Computed changes to a three-helix minibinder against a DUF309 domain-containing protein

Target, DUF309 domain-containing protein from Bacteroidota: MTDHSELSDVKFEKMFEKGDLPPSLFSHEAHLRLAWLYIKKYGQEKAAEKICKEIKQFDHLHGKGDKFNITVSVAAIKMVDHFIKKSESNDFYTFIKKFSRLKSDFKELLYQHYNLDIFSNKEAKTSFIEPDLLPFD
Starting design, minibinder: MSEEEIEEEVDRKIQLLREDGFNNPESLRKVRKKIRKRLREGEDASDEDQDNIWGSASSIADWLEKQKQ

The predicted pose of the binder on its target:
Amino acid sequence: MTDHSELSDVKFEKMFEKGDLPPSLFSHEAHLRLAWLYIKKYGQEKAAEKICKEIKQFDHLHGKGDKFNITVSVAAIKMVDHFIKKSESNDFYTFIKKFSRLKSDFKELLYQHYNLDIFSNKEAKTSFIEPDLLPFD
Amino acid sequence: MSEEEIEEEVDRKIQLLREDGFNNPESLRKVRKKIRKRLREGEDASDEDQDNIWGSASSIADWLEKQKQ
């Protein structure tokens, strides 16, 4: 298994939720896939709750359990939801092809919403900080 | 980069934000200033390793619990 795209949506979600998804398959694109699937299924607010709980669990199981950045993860969910609402797509691959800068320029896209460096800020890691430059909506 | 090249790149990035649907004029004015500053100082963080962005994840559960207070 060399890429998360070889898994159906159902199997991808099941393996992730069970902690059976190999960390090597949980790439940036796979994180975007998970976000897209959960937002489409649950809406933004529940998707943020569920993804962050489950990514924290995944990091605890496969990592040190101390690297989660709440502001980056919640901001990512809000950004993905913004693009979902901008143009409906029937599947993740149509979506990410249409909005490929989410894949190629994600860090820059987040930087444009914040003057603060949310990737290095200690408070941003443990508490969600609202965007201080550009709202997500 | 020359100042002319910087302004052209700032204009391009701002136009992409507008096309994305981020159109608040006050917000975009501030973003323009930030982009200009970063370009003058070199873009050392903007398009590097995208696969590592999510690699640090902790404590969203604490944030969600705080929102329920």
């Amino acid at each position: 298994m060399t890429d998360h795209s070889e898994l159906s949506d159902v199997k991808f979600e099941k393996m992730f939720e069970k902690g059976d998804l190999p960390p090597s398959l949980f790439s940036h694109e796979a994180h975007l896939r998970l976000a897209w699937l959960y937002i489409k299924k649950y809406g933004q607010e529940k998707a943020a709750e569920k993804i962050c709980k489950e990514i924290k669990q995944f990091d605890h199981l496969h990592g040190k359990g101390d690297k989660f950045n709440i502001t980056v993860s919640v901001a990512a969910i809000k950004m993905v939801d913004h693009f979902i609402k901008k143009s409906e797509s029937n599947d993740f691959y149509t979506f990410i092809k249409k909005f490929s800068r989410l894949k190629s320029d994600f860090k820059e896209l987040l930087y444009q919403h914040y003057n603060l460096d949310i990737f290095s800020n200690k408070e941003a890691k443990t508490s969600f900080i609202e965007p201080d430059l550009l709202p997500f909506d | 980069m020359s100042e002319e090249e910087i302004e052209e790149e700032v204009d391009r990035k701002i136009q992409l934000l507008r096309e994305d649907g981020f159109n608040n004029p006050e917000s975009l004015r501030k973003v323009r200033k930030k982009i200009r500053k970063r370009l003058r100082e070199g873009e050392d963080a903007s398009d590097e390793d995208q696969d590592n962005i999510w690699g640090s994840a902790s404590s969203i559960a604490d944030w969600l619990e705080k929102q329920k207070q």

Structures, contacts and binding effects in this text all come from computation; none has been measured.

Round 1. The change I53L + W54R + S58D falls in the binder's loop between helices 2 and 3. It is predicted to bind far more weakly than the starting design, which remains the best design so far. In that design, W54 hydrogen-bonds to target H28 and packs against H28, H31, L32, I55, A76 and F106. I53 rests on target F106, K107 and F119, and S58 lies against K67. With all three changes the model settles on no reliable placement, so the new contacts cannot be read. Trading a large aromatic side chain for a charged one in a mostly nonpolar pocket is a likely cost, but the round cannot separate W54R from its two companions.

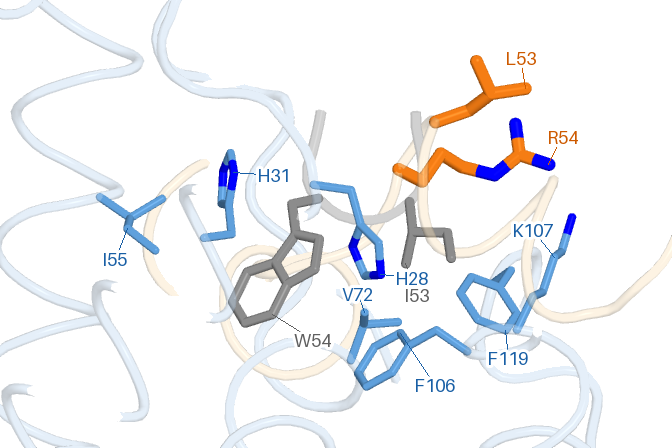
Close-up of W54R and I53L, with the variant laid onto the earlier design's pose and target residues H28, H31, I55, V72, F106, K107 and F119 drawn; the old side chains are gray, the new ones orange and the target's residues blue. Throughout, dashed lines are the polar contacts of just the one model drawn; the text goes by what most predictions agree on, which may be fewer bonds.

Round 2. A57P changes a loop residue just before the binder's third helix. Its predicted binding is level with that of the best design so far, which is kept. A57 has only marginal contact with target D59, whereas P57 lies against F58, D59, H62 and G63. Proline's larger side chain plausibly accounts for the wider contact, yet that extra surface brings no clear predicted gain here.

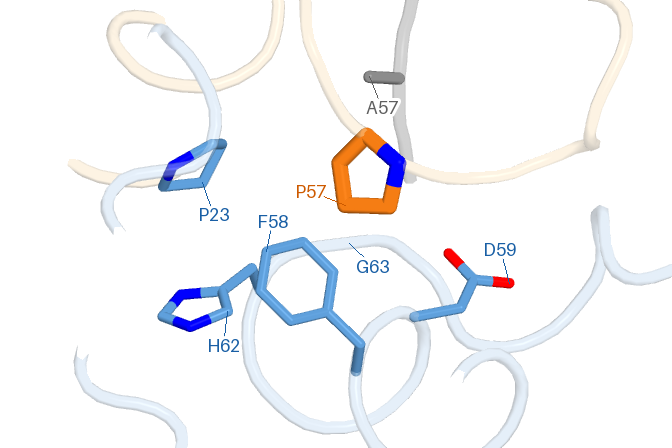
Close-up of A57P, with the old binder laid onto the new pose and target residues P23, F58, D59, H62 and G63 drawn.

Round 3. A45P is a change in the loop that follows the binder's second helix. The variant scores about the same as the best design so far, in the model's estimate, and is not carried forward. A45 touches target Y111; P45 keeps that contact and adds E108. Elsewhere, binder D62 forms a salt bridge with target K67. None of this shifts the prediction, perhaps because the added contact at position 45 is small.

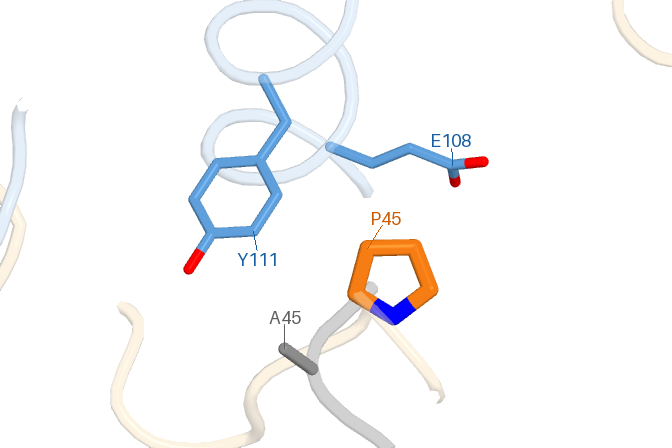
Close-up of A45P, with target residues E108 and Y111 drawn.

Round 4. The change S27H + S58T + I60P touches helix 2, the following loop and helix 3. Together the three leave predicted binding about where it was, and the best design so far stands. Binder S27 starts with a side-chain hydrogen bond to the backbone of target L133 and a contact with L134; H27 gives up both and lies against P135. T58 exchanges S58's contact with K67 for F26 and F58, and its side chain bonds to the backbone of F26. Position 60 has no steady target contact before or after. Binder K34 also gains N115, and binder D51 gains the target's own S27. The losses at position 27 may offset the gains at 58, though only the sum is tested.

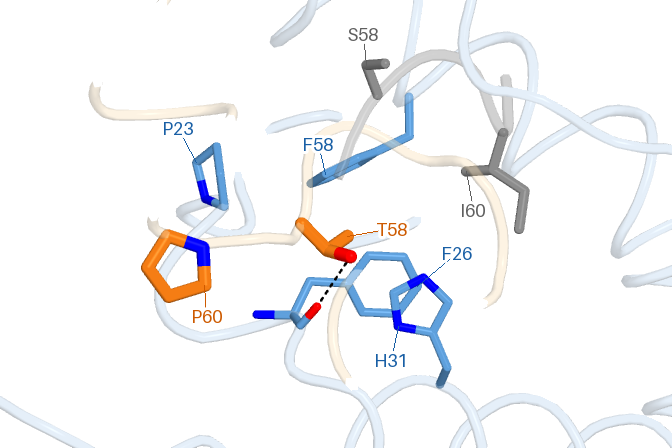
Close-up of S58T and I60P, with the old binder laid onto the new pose and target residues P23, F26, H31 and F58 drawn.

Round 5. F22W + E43F + W63I alters the loop after helix 1, the loop after helix 2, and helix 3. The combination is predicted to bind more tightly and becomes the best design so far. F22 packs against target H82, H113, L134 and F136. W22 keeps the first three, adds F83, and makes side-chain hydrogen bonds to H82 and to the backbone of F136. F43 now meets Y111, where E43 had no steady contact; position 63 has none in either design. Binder R38 also gains Y111, while K30 loses L133 and W54 loses F106. Tryptophan can pack like phenylalanine and also hydrogen-bond, which may help at position 22, but the three changes arrive together and none can be credited alone.

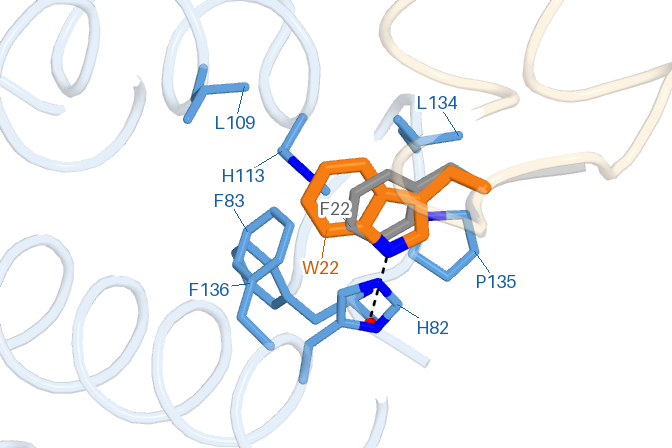
Close-up of F22W, with target residues H82, F83, L109, H113, L134, P135 and F136 drawn.

Round 6. The change K13N + K34L + R38Q removes three positive charges, one from helix 1 and two from helix 2. It scores far below the best design so far in predicted binding and is dropped. Before the change, K13 forms a salt bridge with target E108. K34 bonds through its side chain to the backbone of Y111 and Y114 and packs against Y111, N115 and L133, while R38 lies on Y111. The variant has no dependable placement, so its contacts are unknown. Losing the charge opposite E108 is one plausible cost, but the round does not show which change does the damage.

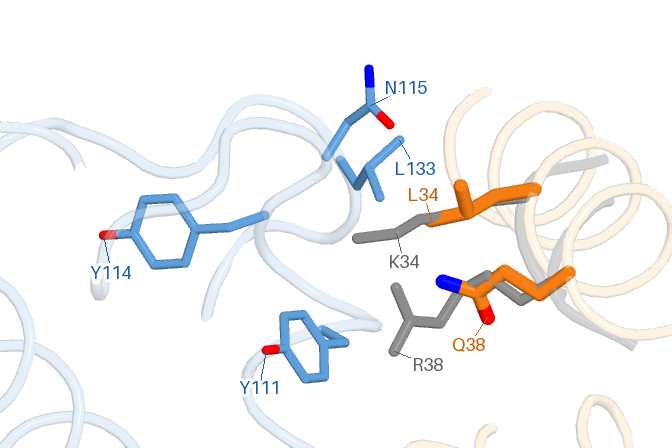
Close-up of K34L and R38Q, with target residues Y111, Y114, N115 and L133 drawn.

Round 7. A45P returns, now tried on the design that carries W22, F43 and I63. Again the model sees no clear difference, and alanine stays in the best design so far. Both A45 and P45 lie against target E108 and Y111. Around them, binder S46 gains hydrogen bonds to D105 and E108, and R38 trades its packing on Y111 for a salt bridge with E108. The unchanged contacts at position 45 fit the level result; the new polar contacts nearby add nothing that the prediction registers.

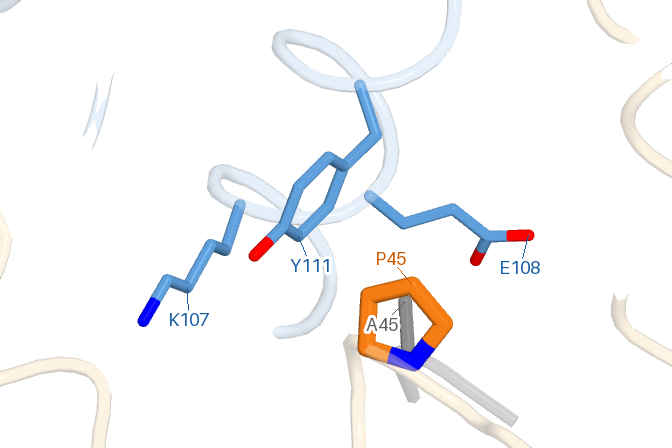
Close-up of A45P, with target residues K107, E108 and Y111 drawn.

Round 8. S56Y places a large aromatic side chain in the binder's loop before helix 3. Predicted binding is essentially unchanged, and S56 is retained. S56 hydrogen-bonds to target H31. Y56 keeps that bond and also packs against F26, H31, I55 and D59. Its neighbors lose ground: W54 no longer touches L32, and A57 gives up its backbone hydrogen bond to D59 and its contact with H62. The larger side chain may gain surface at its neighbors' expense, leaving little net effect.

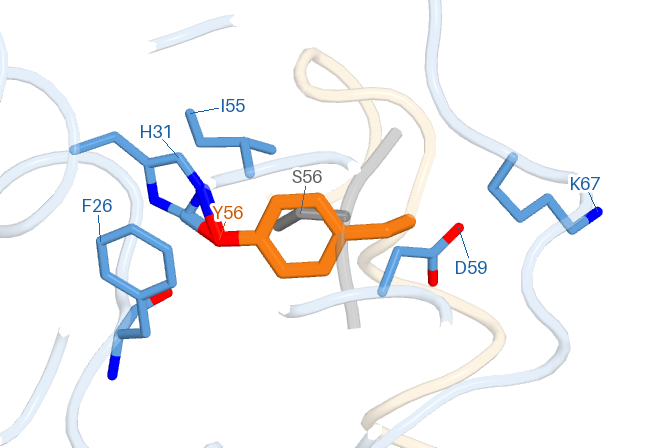
Close-up of S56Y, with target residues F26, H31, I55, D59 and K67 drawn.

Round 9. L28V shortens a nonpolar side chain on the binder's second helix. The variant is predicted to bind about as well as the best design so far, which does not change. L28 is only marginally in contact with target L134, and V28 has no steady contact, so little is at stake at this position. Farther along the helix, K34 swaps its bonds to the backbone of Y111 and Y114 for one to N115, while R38 takes up bonds to those same two backbone positions. One long, positively charged side chain appears able to stand in for the other.

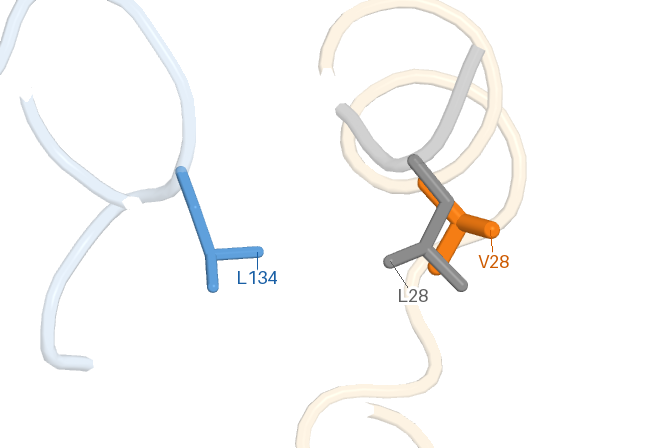
Close-up of L28V, with target residue L134 drawn.

Round 10. E19Q removes a negative charge from the binder's first helix. It scores level with the best design so far in the computed comparison, and E19 is kept. The contact here is a hydrogen bond from the binder's backbone to target K86, and it is present with either residue. Because the side chain does not make that bond, changing it would be expected to matter little. A few contacts elsewhere disappear: E48 and I53 each lose K107, and S58 loses its bond to the backbone of F26.

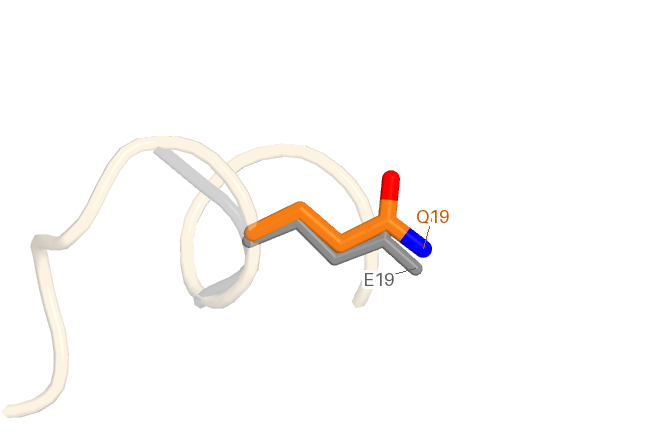
Close-up of E19Q, where no target residue is close enough to be drawn.

Round 11. F43Y adds a hydroxyl group to the aromatic residue in the loop after helix 2. No clear change in binding is predicted, so F43 remains. F43 packs against target Y111; Y43 only grazes it. Binder K30 gains L133, and S58 loses its bond to the backbone of F26. The added hydroxyl finds no steady polar partner on the target, which may be why it brings no benefit.

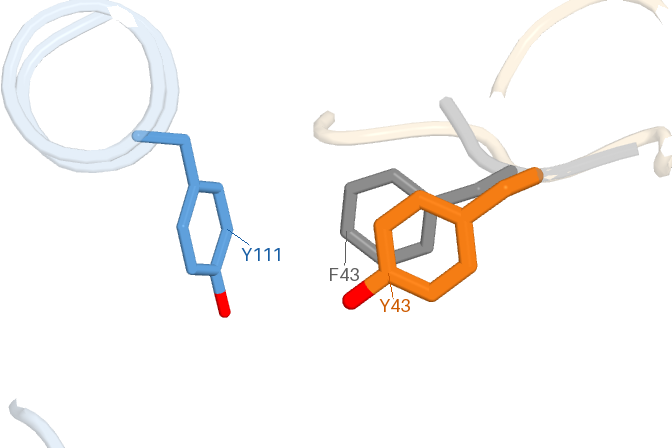
Close-up of F43Y, with target residue Y111 drawn.

Round 12. S27H is tested by itself on helix 2, near its start. This design is predicted to bind more tightly than the one before it and becomes the best design so far. S27 lies against target L134, while H27 lies against P135. K34 and R38 also make the exchange seen in round 9, with K34 turning to N115 and R38 bonding to the backbone of Y111 and Y114; V31 loses Q112. That exchange came with no gain in round 9, so it is a weak explanation. Histidine's larger ring, resting on a nonpolar proline, is a more plausible one.

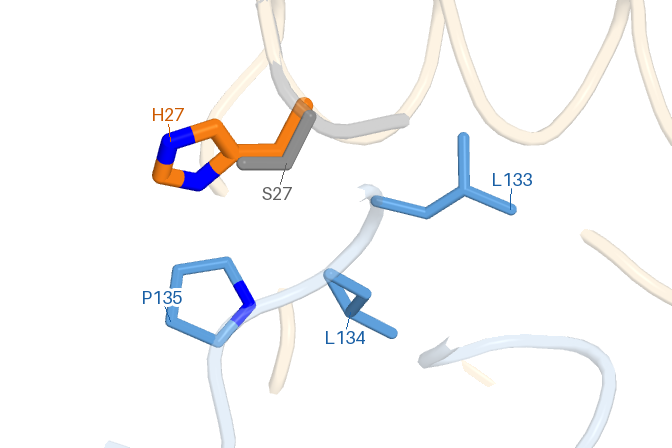
Close-up of S27H, with target residues L133, L134 and P135 drawn.

Round 13. K13R + D20E + A45P combines two charge-preserving changes on helix 1 with the proline already tried in the loop after helix 2. The trio is predicted to bind more weakly, and the best design so far is kept. R13 retains the salt bridge with target E108. E20 retains the one with R101, together with the contact with F83 and the backbone hydrogen bond to H82. P45 adds K107 to E108 and Y111. Nearby, K34 regains its bonds to the backbone of Y111 and Y114 but loses N115 and L133, and R38 loses its bond to the backbone of Y111. These contacts do not explain the drop. A45P was neutral alone in two earlier backgrounds, which makes it a less likely sole cause.

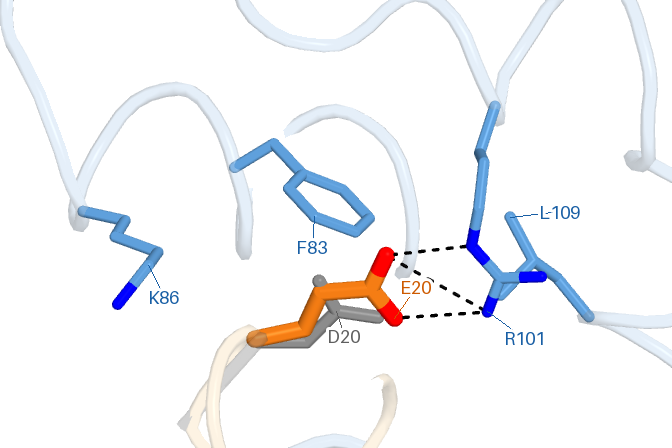
Close-up of D20E, with target residues F83, K86, R101 and L109 drawn.

Round 14. I53V + A57P + S58T reworks the loop before helix 3. The combined change is predicted to bind more tightly, and all three residues enter the best design so far. V53 keeps target F106 and exchanges H28 for K107. P57 gives up alanine's backbone hydrogen bond to D59 but extends its contact from H62 to F58, D59, H62 and G63. T58 still touches F26 but loses the bond to its backbone. On helix 2, H27 and V31 gain L134 and V31 regains Q112, while K34 loses N115 and R38 loses Y111. Wider nonpolar packing may outweigh the lost hydrogen bonds, but A57P was neutral alone in round 2, so the gain belongs to the set.

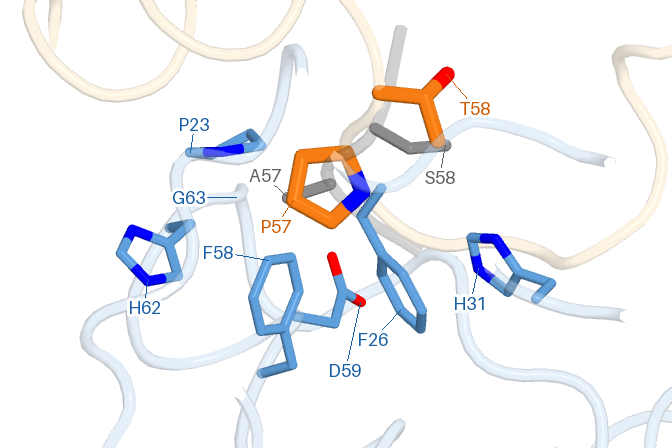
Close-up of A57P and S58T, with target residues P23, F26, H31, F58, D59, H62 and G63 drawn.

Round 15. Q50R swaps a neutral polar side chain for a positively charged one in the loop between helices 2 and 3. It is predicted to bind far more weakly, so Q50 stays. In the best design so far, Q50 packs against target S104, D105 and K107, and its side chain bonds to the backbone of F106, K107 and E108. R50 keeps no steady contact with the target. A positive charge next to K107 is probably unwelcome there. R38 gains Y111, and binder D44 no longer sits near the like-charged E108, but neither shift makes up for the loss.

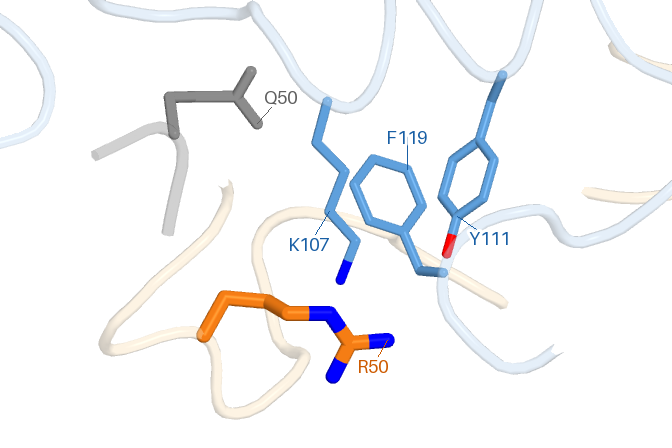
Close-up of Q50R, with the old binder laid onto the new pose and target residues K107, Y111 and F119 drawn.

Round 16. L17N replaces a nonpolar side chain with a polar one on the binder's first helix. The variant scores far below the best design so far in predicted binding, and L17 is kept. L17 packs against target Q112 and L134; N17 hydrogen-bonds to Q112 but loses L134. H27 also loses L134 and V31 loses Q112, while W22 gains L109. Asparagine is a poorer match than leucine for the nonpolar L134, and the new hydrogen bond does not appear to compensate.

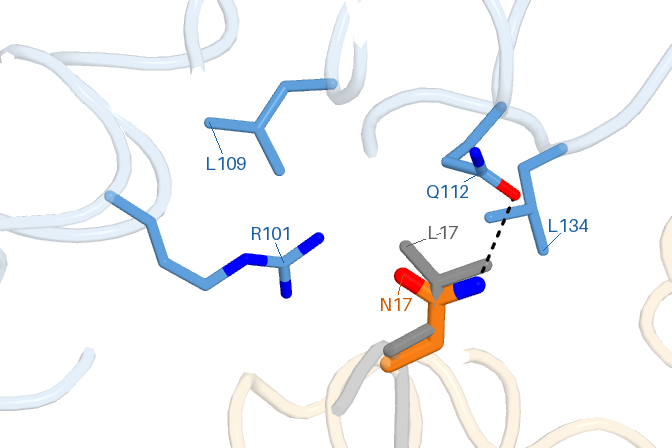
Close-up of L17N, with target residues R101, L109, Q112 and L134 drawn.

Round 17. K34A cuts a long, charged side chain on helix 2 back to a methyl group. The result is predicted to bind more tightly and becomes the best design so far. K34 bonds to the backbone of target Y111 and Y114 and packs against N115 and L133; A34 keeps only L133. R38 now packs on Y111 and bonds through its side chain to both backbone positions that K34 leaves. The smaller residue may give R38 the room to do so. H27 loses L134, and two contacts near the end of the binder, K66 with G63 and Q69 with K64, also go.

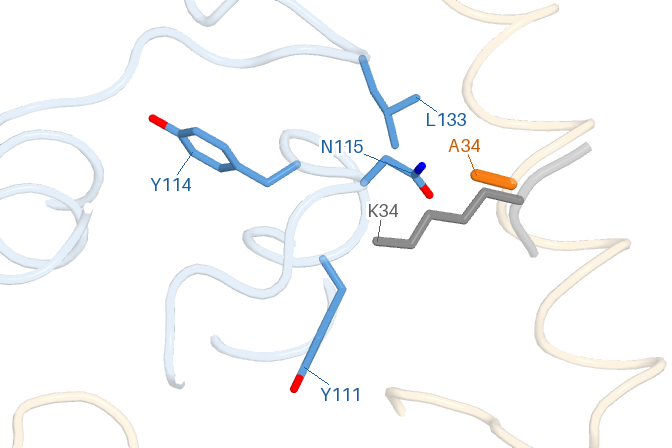
Close-up of K34A, with target residues Y111, Y114, N115 and L133 drawn.

The overall best is the round 17 design, which carries F22W, S27H, K34A, E43F, I53V, A57P, S58T and W63I. It is predicted to bind far more tightly than the starting design, and its modelled placement is confident.

Final design, minibinder: MSEEEIEEEVDRKIQLLREDGWNNPEHLRKVRKAIRKRLREGFDASDEDQDNVWGSPTSIADILEKQKQ

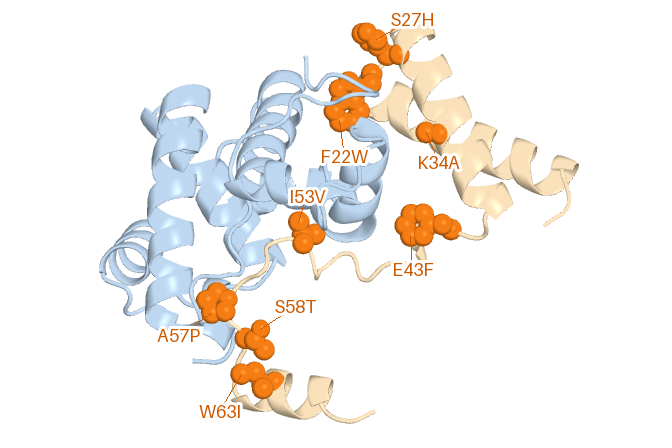
The whole final complex, with the target in pale blue, the binder in pale orange and the side chains that differ from the start shown as orange spheres.

What this target wants from a binder

The predictions favor a nonpolar residue at position 17, facing target Q112 and L134; asparagine there is costly even with a new hydrogen bond. At position 50 they favor a neutral side chain that can hydrogen-bond to the backbone of F106 to E108, and they disfavor arginine beside K107. Histidine at 27, against P135, is supported by a test of its own. So is a small residue at 34, which leaves the backbone of Y111 and Y114 to R38.

Other lessons are less certain because changes came together. Tryptophan at 22, among H82, F83, H113 and L134, arrived with two companions, as did proline at 57. W54, in its pocket around H28 and F106, and the charge pairs of K13 with E108 and D20 with R101 were altered only in combinations that scored lower, so keeping them is the cautious choice. Positions 19, 28, 43, 45 and 56 tolerated the single changes tried. Across the rounds, a longer list of contacts did not reliably mean tighter predicted binding; what counts more is whether each side chain suits its neighbors.